Engineer: A glutamate on one of the target's helices is ringed by aromatic side chains from the starting binder. The target is an IS200/IS605 family transposase from Bacteroidota, possibly just one domain, and the binder is a 74-residue minibinder.

Target sequence: MAQSLAQVYLHSIFSTKYRQNLITPEVEAPLYGYIGGVIKNIGGTPLEINGMPDHIHILSTLPRTITIAKYLEEIKKSSSKWIKTQGAPFENFAWQGGYATFSVSSSKVEVVAKYIRNQKEHHKRLTFQQEVIKFLEEYNVEYNEQYLWD

Starting binder: MKSKLFIKNGNIVLVIYKDGKQIWRFDFNRKTKILLVKSLYGFAEIGEGPDFTDEDMYKVLEEFREAVYEYYSR

Backbone model:
Amino acid sequence: MAQSLAQVYLHSIFSTKYRQNLITPEVEAPLYGYIGGVIKNIGGTPLEINGMPDHIHILSTLPRTITIAKYLEEIKKSSSKWIKTQGAPFENFAWQGGYATFSVSSSKVEVVAKYIRNQKEHHKRLTFQQEVIKFLEEYNVEYNEQYLWD
Amino acid sequence: MKSKLFIKNGNIVLVIYKDGKQIWRFDFNRKTKILLVKSLYGFAEIGEGPDFTDEDMYKVLEEFREAVYEYYSR
Repeated sequence: MAQSLAQVYLHSIFSTKYRQNLITPEVEAPLYGYIGGVIKNIGGTPLEINGMPDHIHILSTLPRTITIAKYLEEIKKSSSKWIKTQGAPFENFAWQGGYATFSVSSSKVEVVAKYIRNQKEHHKRLTFQQEVIKFLEEYNVEYNEQYLWD
Repeated sequence: MKSKLFIKNGNIVLVIYKDGKQIWRFDFNRKTKILLVKSLYGFAEIGEGPDFTDEDMYKVLEEFREAVYEYYSR
């Protein structure tokens, strides 16, 4: 699935190790810009990047030649190396080993972008599982309408 | 709604049906620690760390099952 599509949009989420508040205001914008550059360099298109001190949301296309796992690995590896060059507070920076990535239908890209853009205003949370169900049911409708399952 | 939880080809699998039709599948590869989630509308891929156990995944899948049931019940 996925790798054969001409345009695959992804909403990706991952956290700092132990959910430490390591993405401080002074490093936030440079980090997001750097990640956008990494995504471009490996063949993706960054559409929206935002987050909180302990996690990040990325809306992008998936590069056509790599798996989701490899895509996230490259983003994490390159950004971790970069942020460690930003001074002593960051020399032990690490991302948590996991990630979550959700497909996004092309018609819902802007809705998801707005959700990500307003990330710092999100205070009430569904559980992770509830959020996964909501995203897949609500932000992918047109993908499903072209698609017969059995 | 009905569900089945089983192991197939080494993967822990949860399938949820509505009116006899598969509407969700959760497929956890115990070697890669990657959970693939498929719905009628889209997919998710959730990567876990190497220390994530089968018991951890059974708990996660129970929470997913409850979330699906809750979503459809409102």

How do they meet?

Analyst: Every structure and change in binding here is a computational prediction, not an experimental observation. That glutamate is the target's Glu137, on a helix running from Phe128 to Glu138, which the binder's helix lies against. The binder's fifth strand also pairs with the target strand spanning Tyr99 to Ser103. Each candidate is compared with the reference, the best design so far.

Engineer: Take I46G. The binder's Ile46, on that fifth strand, rests against the target's Ala100 and Phe128.

Analyst: Predicted affinity is far lower, and no reliable binding arrangement emerges. Glycine probably leaves a hydrophobic gap and makes the pairing strand too flexible.

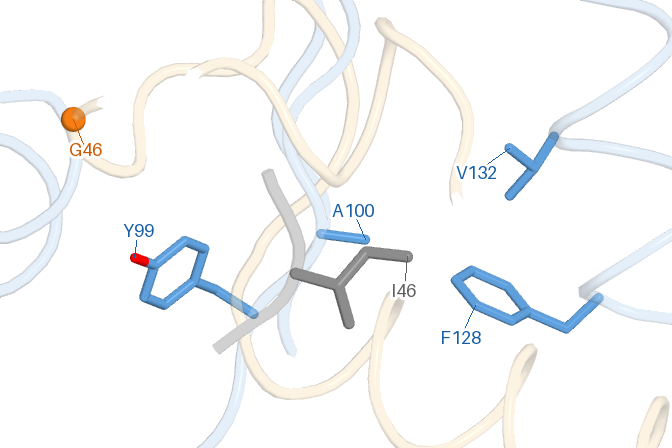
I46G laid onto the earlier pose near Ala100 and Phe128, with the old side chain gray, the new one orange and target residues blue. Each close-up shows one of several predicted models, with close polar atoms joined by dashes; some don't hold up in repeat predictions, and the text doesn't count them.

Engineer: What about K38L+A44E+V68A? On the binder, Lys38 has no lasting target contact, Ala44 touches the target's Phe102, and helix residue Val68 touches its Ile133.

Analyst: This scores far below the reference, again without a dependable pose. A charge beside Phe102 or less cover for Ile133 could each hurt, but the swaps can't be separated.

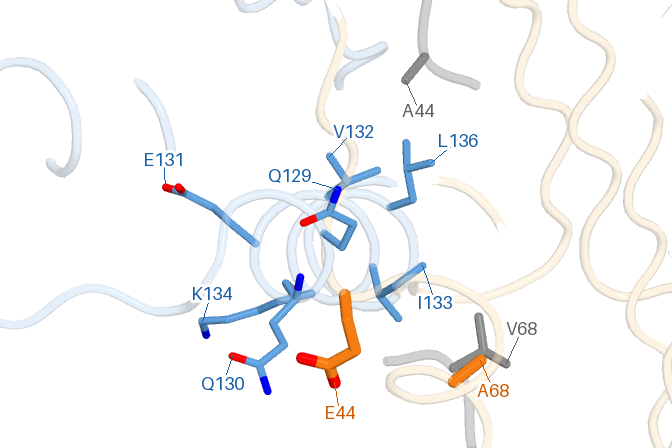
A44E+V68A laid onto the earlier pose, with the target's Val132, Ile133 and Leu136.

Engineer: And A67K? Ala67, on the binder's helix, sits against the target's Gln129 and Gln130.

Analyst: Predicted affinity is essentially unchanged, so the reference stays. Lys67 forms a salt bridge with the target's Glu137, but the binder's Glu70 and Tyr71 lose hydrogen bonds to Gln130 and Glu138. Gain and loss may cancel.

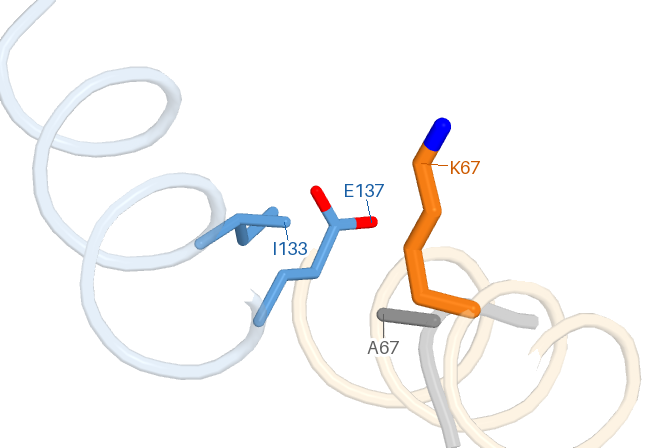
A67K near the target's Ile133 and Glu137, with the old binder laid onto the new pose.

Engineer: Next is W24Y. Trp24, on the binder's third strand, contacts the target's Ile133, Leu136 and Glu137, and hydrogen-bonds to that glutamate.

Analyst: It scores above the reference and replaces it. Tyr24 keeps Ile133 and Glu137, hydrogen bond included, while the binder's Ser39 takes over contact with Leu136. The smaller ring may fit more easily while still offering a donor to the carboxylate.

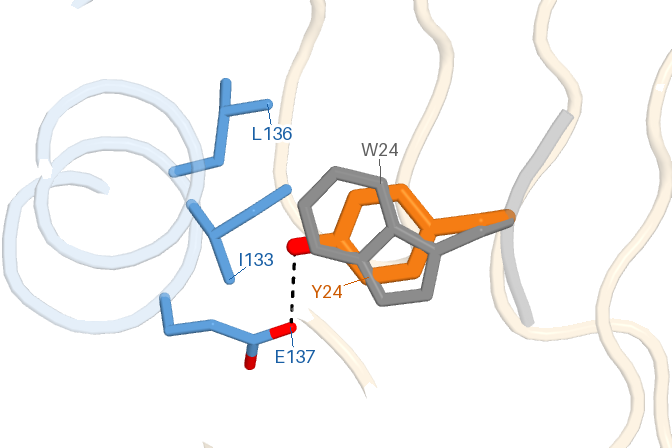
W24Y beside the target's Ile133, Leu136 and Glu137.

Engineer: How does Y41N+F64L+Y71R fare? The binder's loop residue Tyr41 now touches the target's Asn140. On the binder's helix, Phe64 meets Gln129, Val132 and Ile133, and Tyr71 meets Ile133 and Glu137.

Analyst: Predicted affinity is higher, and all three carry forward. Asn41 and Leu64 keep their predecessors' partners, as does Arg71, which adds a salt bridge to the target's Glu138. A positive charge plausibly suits this acidic end of the helix, though no swap is tested alone.

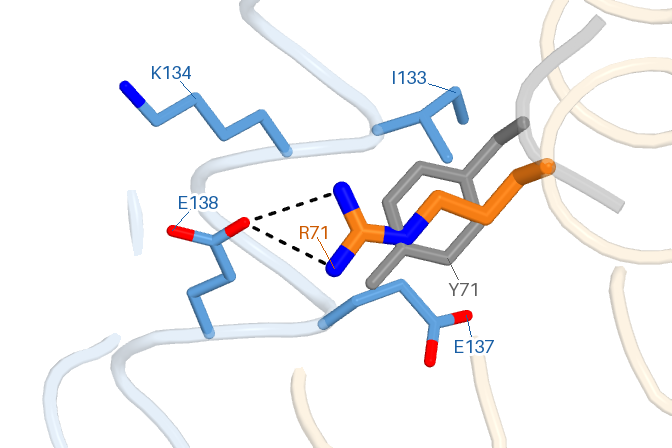
Y71R with the target's Ile133, Glu137 and Glu138.

Engineer: Consider E48M+V60L. The binder's Glu48 is in a loop with no consistent target contact, and helix residue Val60 only grazes the target's Gln129.

Analyst: The pair scores above the reference, so both are kept. Leu60 reaches the target's Phe128 and Gln129, while Met48 just brushes Gly98. The binder's Glu45 also gains a hydrogen bond to the backbone of the target's Ala69. Leucine's longer reach onto the aromatic ring is a likely contributor, but either swap could matter.

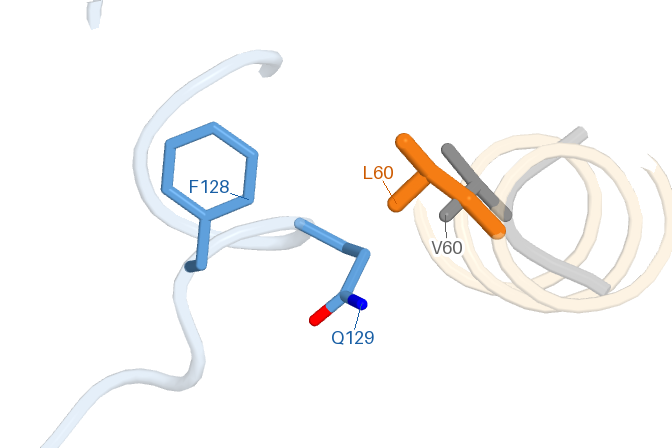
V60L beside the target's Phe128 and Gln129.

Engineer: Then M48D, replacing the methionine that brushes the target's Gly98?

Analyst: Predicted affinity is much lower. Asp48 actually gains a backbone-to-backbone hydrogen bond with Gly98, so the contacts don't explain the drop. Charge alone is a doubtful reason, since earlier references carry glutamate here.

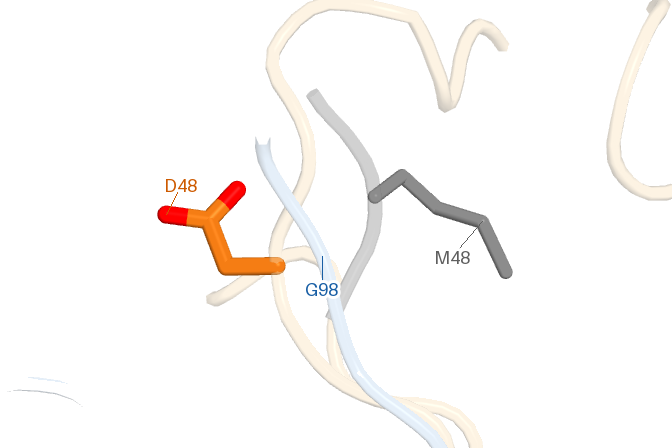
M48D next to the target's Gly98.

Engineer: What does A44W+I46W do? The binder's Ala44 lies against the target's Phe102 and Leu136, and Ile46 against Ala100 and Phe128.

Analyst: The candidate scores far below the reference and has no trustworthy pose. Both side chains point toward the same hydrophobic patch, which probably lacks room for two tryptophans without prying the paired strands apart.

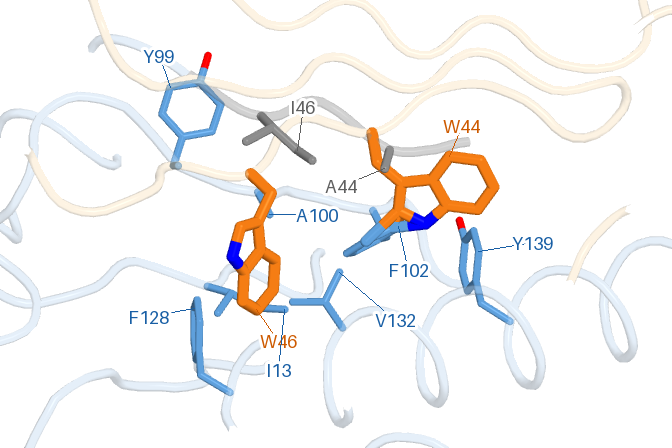
A44W+I46W among the target's Ala100, Phe102, Phe128 and Val132.

Engineer: And I46L+G47N? Ile46 has those same partners, and the binder's Gly47 makes a backbone hydrogen bond with the target's Tyr99.

Analyst: Predicted affinity is lower. Leu46 retains Ala100 and Phe128, and Asn47 keeps the backbone bond while touching Gly98 and Tyr99, but Glu45 loses its bond to Ala69. The strand may sit a little differently, whether from losing isoleucine's strand-favoring branching or from adding a side chain at 47.

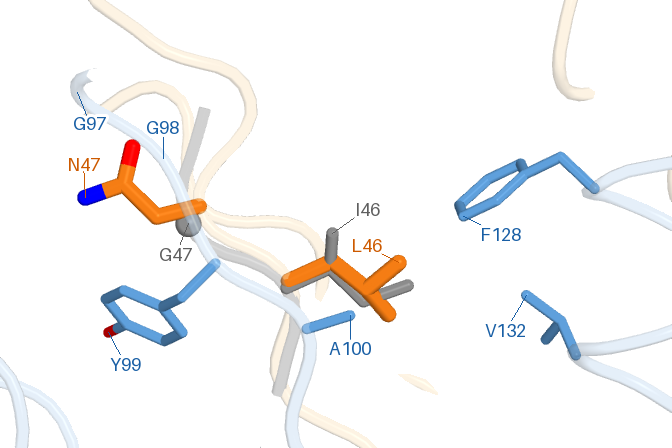
I46L+G47N with the target's Gly98, Tyr99, Ala100 and Phe128.

Engineer: Now L64R. The binder's Leu64 currently nestles against the target's Gln129 and Val132.

Analyst: That scores well below the reference, by a large margin. The binder shifts, Arg64 ends up by the target's Asn140, Val141 and Glu142, and the binder's Tyr24 loses Ile133 and Glu137. A spot that accepts phenylalanine and leucine seems unable to bury a charge.

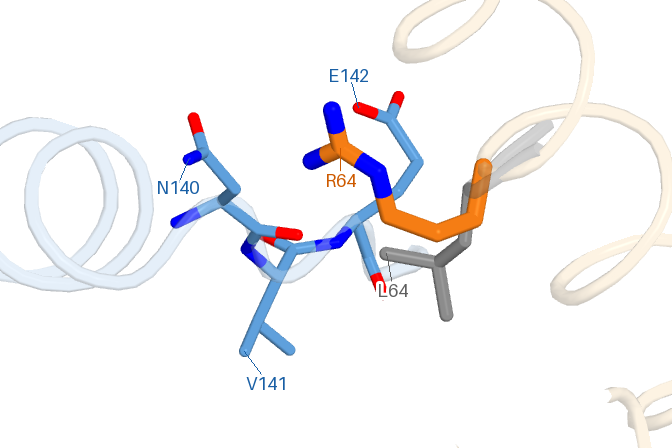
L64R near the target's Asn140, Val141 and Glu142, with the old binder laid onto the new pose.

Engineer: What of Y24R+F43Y? Tyr24 holds the target's Ile133 and Glu137. The binder's Phe43 touches Leu10 and Ser103, with backbone hydrogen bonds to the serine.

Analyst: Predicted affinity is far lower, and the pose moves. Arg24 makes no salt bridge to Glu137 and only skims Leu136. Tyr43 keeps the backbone bonds but loses the packing. Removing the ring at 24 or adding a hydroxyl near Leu10 could be responsible.

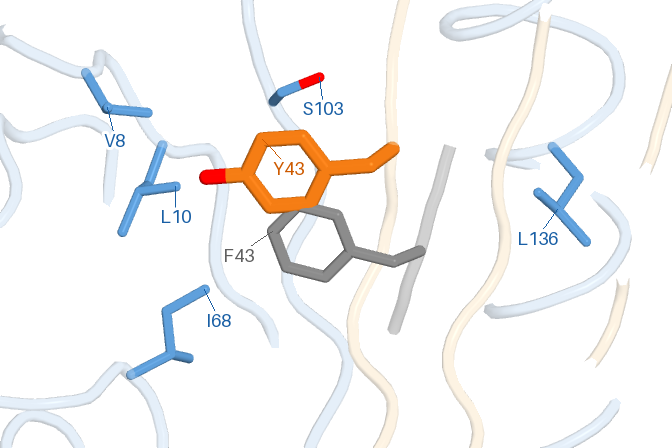
F43Y with the target's Val8, Leu10 and Ser103.

Engineer: Back to the helix with A67E. Ala67 still touches the target's Gln129 and Gln130.

Analyst: This scores above the reference and becomes the new one. Glu67 keeps both glutamines and reaches Ile133. The binder's Leu64 regains Ile133 and Asn41 picks up Val141, although Arg71 leaves Ile133 and Glu70 loses its bond to Gln130. Length alone seems insufficient, given lysine's neutral result in an earlier design. Glutamate may help by staying with the glutamines, whereas lysine turns toward Glu137.

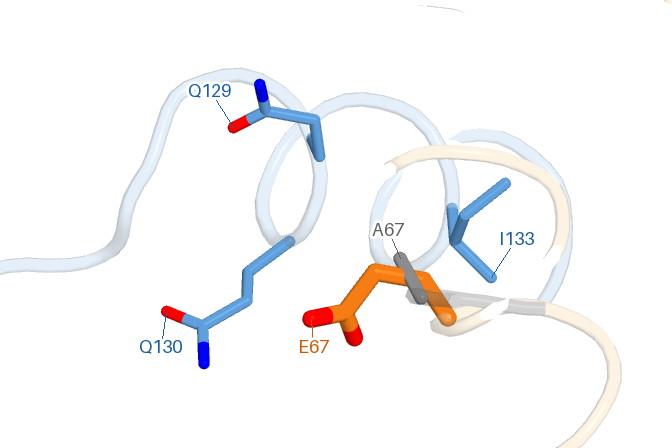
A67E against the target's Gln129, Gln130 and Ile133.

Engineer: How about V68H, where the binder's valine contacts the target's Ile133?

Analyst: Here predicted affinity is much lower. His68 finds no stable partner, and Tyr24 trades Ile133 and Glu137 for Leu136. The larger, polar ring probably disrupts the close hydrophobic fit around Ile133.

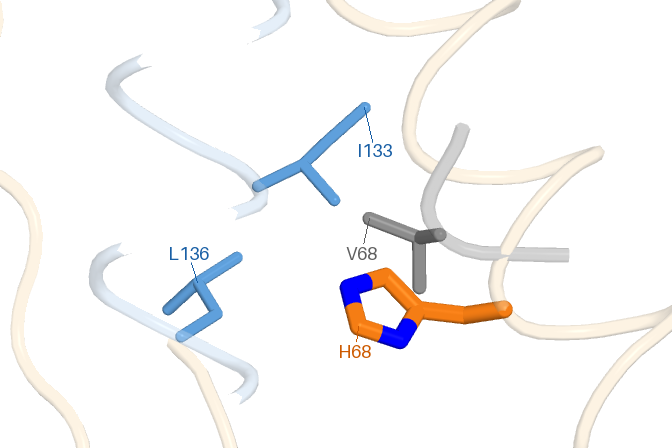
V68H near the target's Ile133 and Leu136.

Engineer: And N41D? The binder's Asn41 lies along the target's loop at Asn140, Val141 and Glu142.

Analyst: It scores far below the reference. In a shifted pose, Asp41 makes only glancing contact with Tyr139 and Asn140, Tyr24 loses its partners, and the binder's Glu67 comes close to the like-charged Glu137. Aspartate has nearly asparagine's shape, so repulsion from this acidic region is a likely cause.

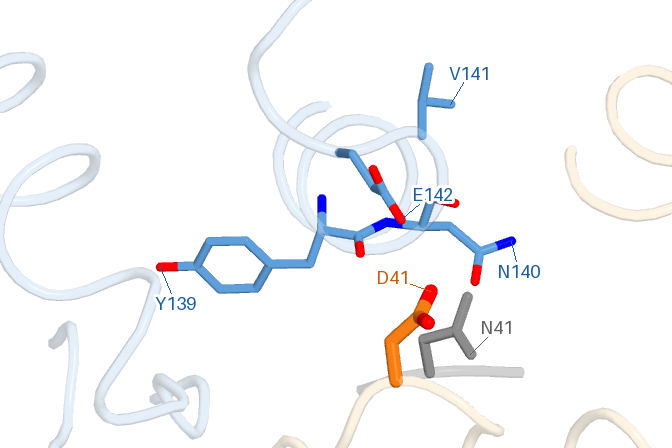
N41D beside the target's Tyr139, Asn140, Val141 and Glu142.

Engineer: Take N41K+E45D+G47P. Asn41 has those loop contacts, and Gly47 pairs with the target's Tyr99. Glu45 touches Ile68 and Tyr99, hydrogen-bonds to Tyr99 and the Ala69 backbone, and pairs with Thr101.

Analyst: Predicted affinity is far lower, with no credible pose. Proline lacks the backbone NH used in strand pairing, and aspartate may fall short of glutamate's partners. Lysine's own effect can't be read from this combination.

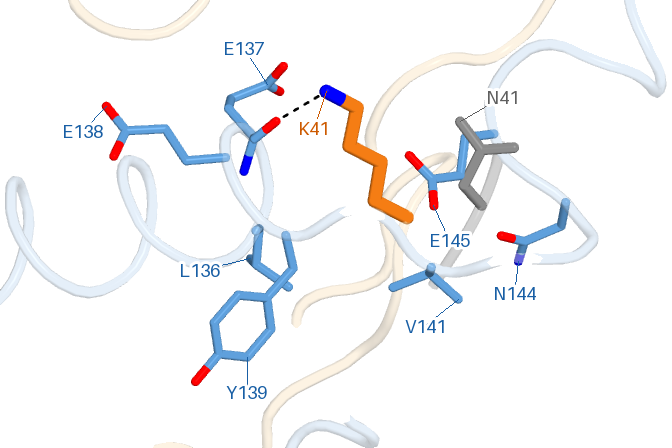
N41K laid onto the earlier pose near the target's Glu137, Tyr139 and Val141.

Engineer: What happens with L64V+E67V? The binder's Leu64 touches the target's Gln129, Val132 and Ile133, and Glu67 touches Gln129, Gln130 and Ile133.

Analyst: The candidate scores far below the reference. Val67 keeps its neighbors, but Val64 reaches only Gln129, and Tyr24 no longer packs against Glu137. Valine is probably too short at 64, and two more beta-branched residues may weaken the binder's helix.

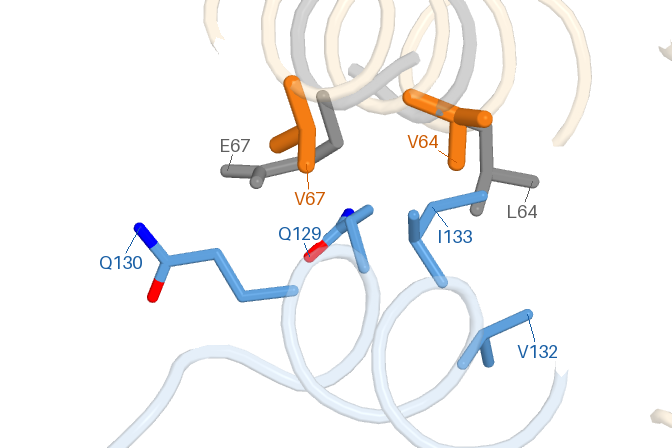
L64V+E67V with the target's Gln129, Gln130, Val132 and Ile133.

Engineer: Which design comes out best overall?

Analyst: The one carrying W24Y+Y41N+E48M+V60L+F64L+A67E+Y71R. Its predicted affinity is far higher than the starting binder's, and its interface is modelled with confidence.

Final binder: MKSKLFIKNGNIVLVIYKDGKQIYRFDFNRKTKILLVKSLNGFAEIGMGPDFTDEDMYKLLEELREEVYERYSR

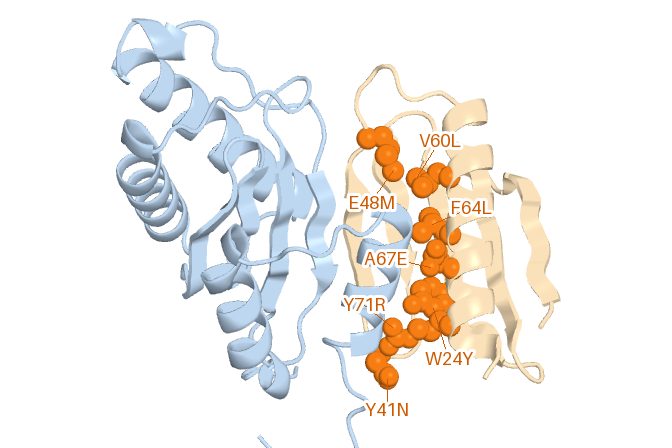
The whole final complex, target pale blue and binder pale orange, with side chains that differ from the start as orange spheres.

Engineer: So what does this target want from a binder?

Analyst: The predictions favor a binder strand paired with the target's Tyr99 to Ser103, carrying Phe43, a small Ala44, a long acidic Glu45, a branched hydrophobic Ile46 and Gly47. On the binder's helix, they favor Leu60, Leu64 and Val68 covering the target's Phe128, Val132 and Ile133, with Glu63 and Glu67 by its glutamines. At the acidic end, they favor binder Tyr24 and Tyr72 donating hydrogen bonds to Glu137, Arg71 pairing with Glu138, and a neutral Asn41 against the loop. Several of these preferences rest on combined swaps or contacts alone.

They disfavor glycine at binder position 46, aspartate at 41 or 48, arginine at 64 and histidine at 68. Combinations that crowd the pairing strand, put proline in it or shorten the helix's hydrophobic side chains also score poorly. A new salt bridge or hydrogen bond doesn't by itself ensure higher predicted affinity.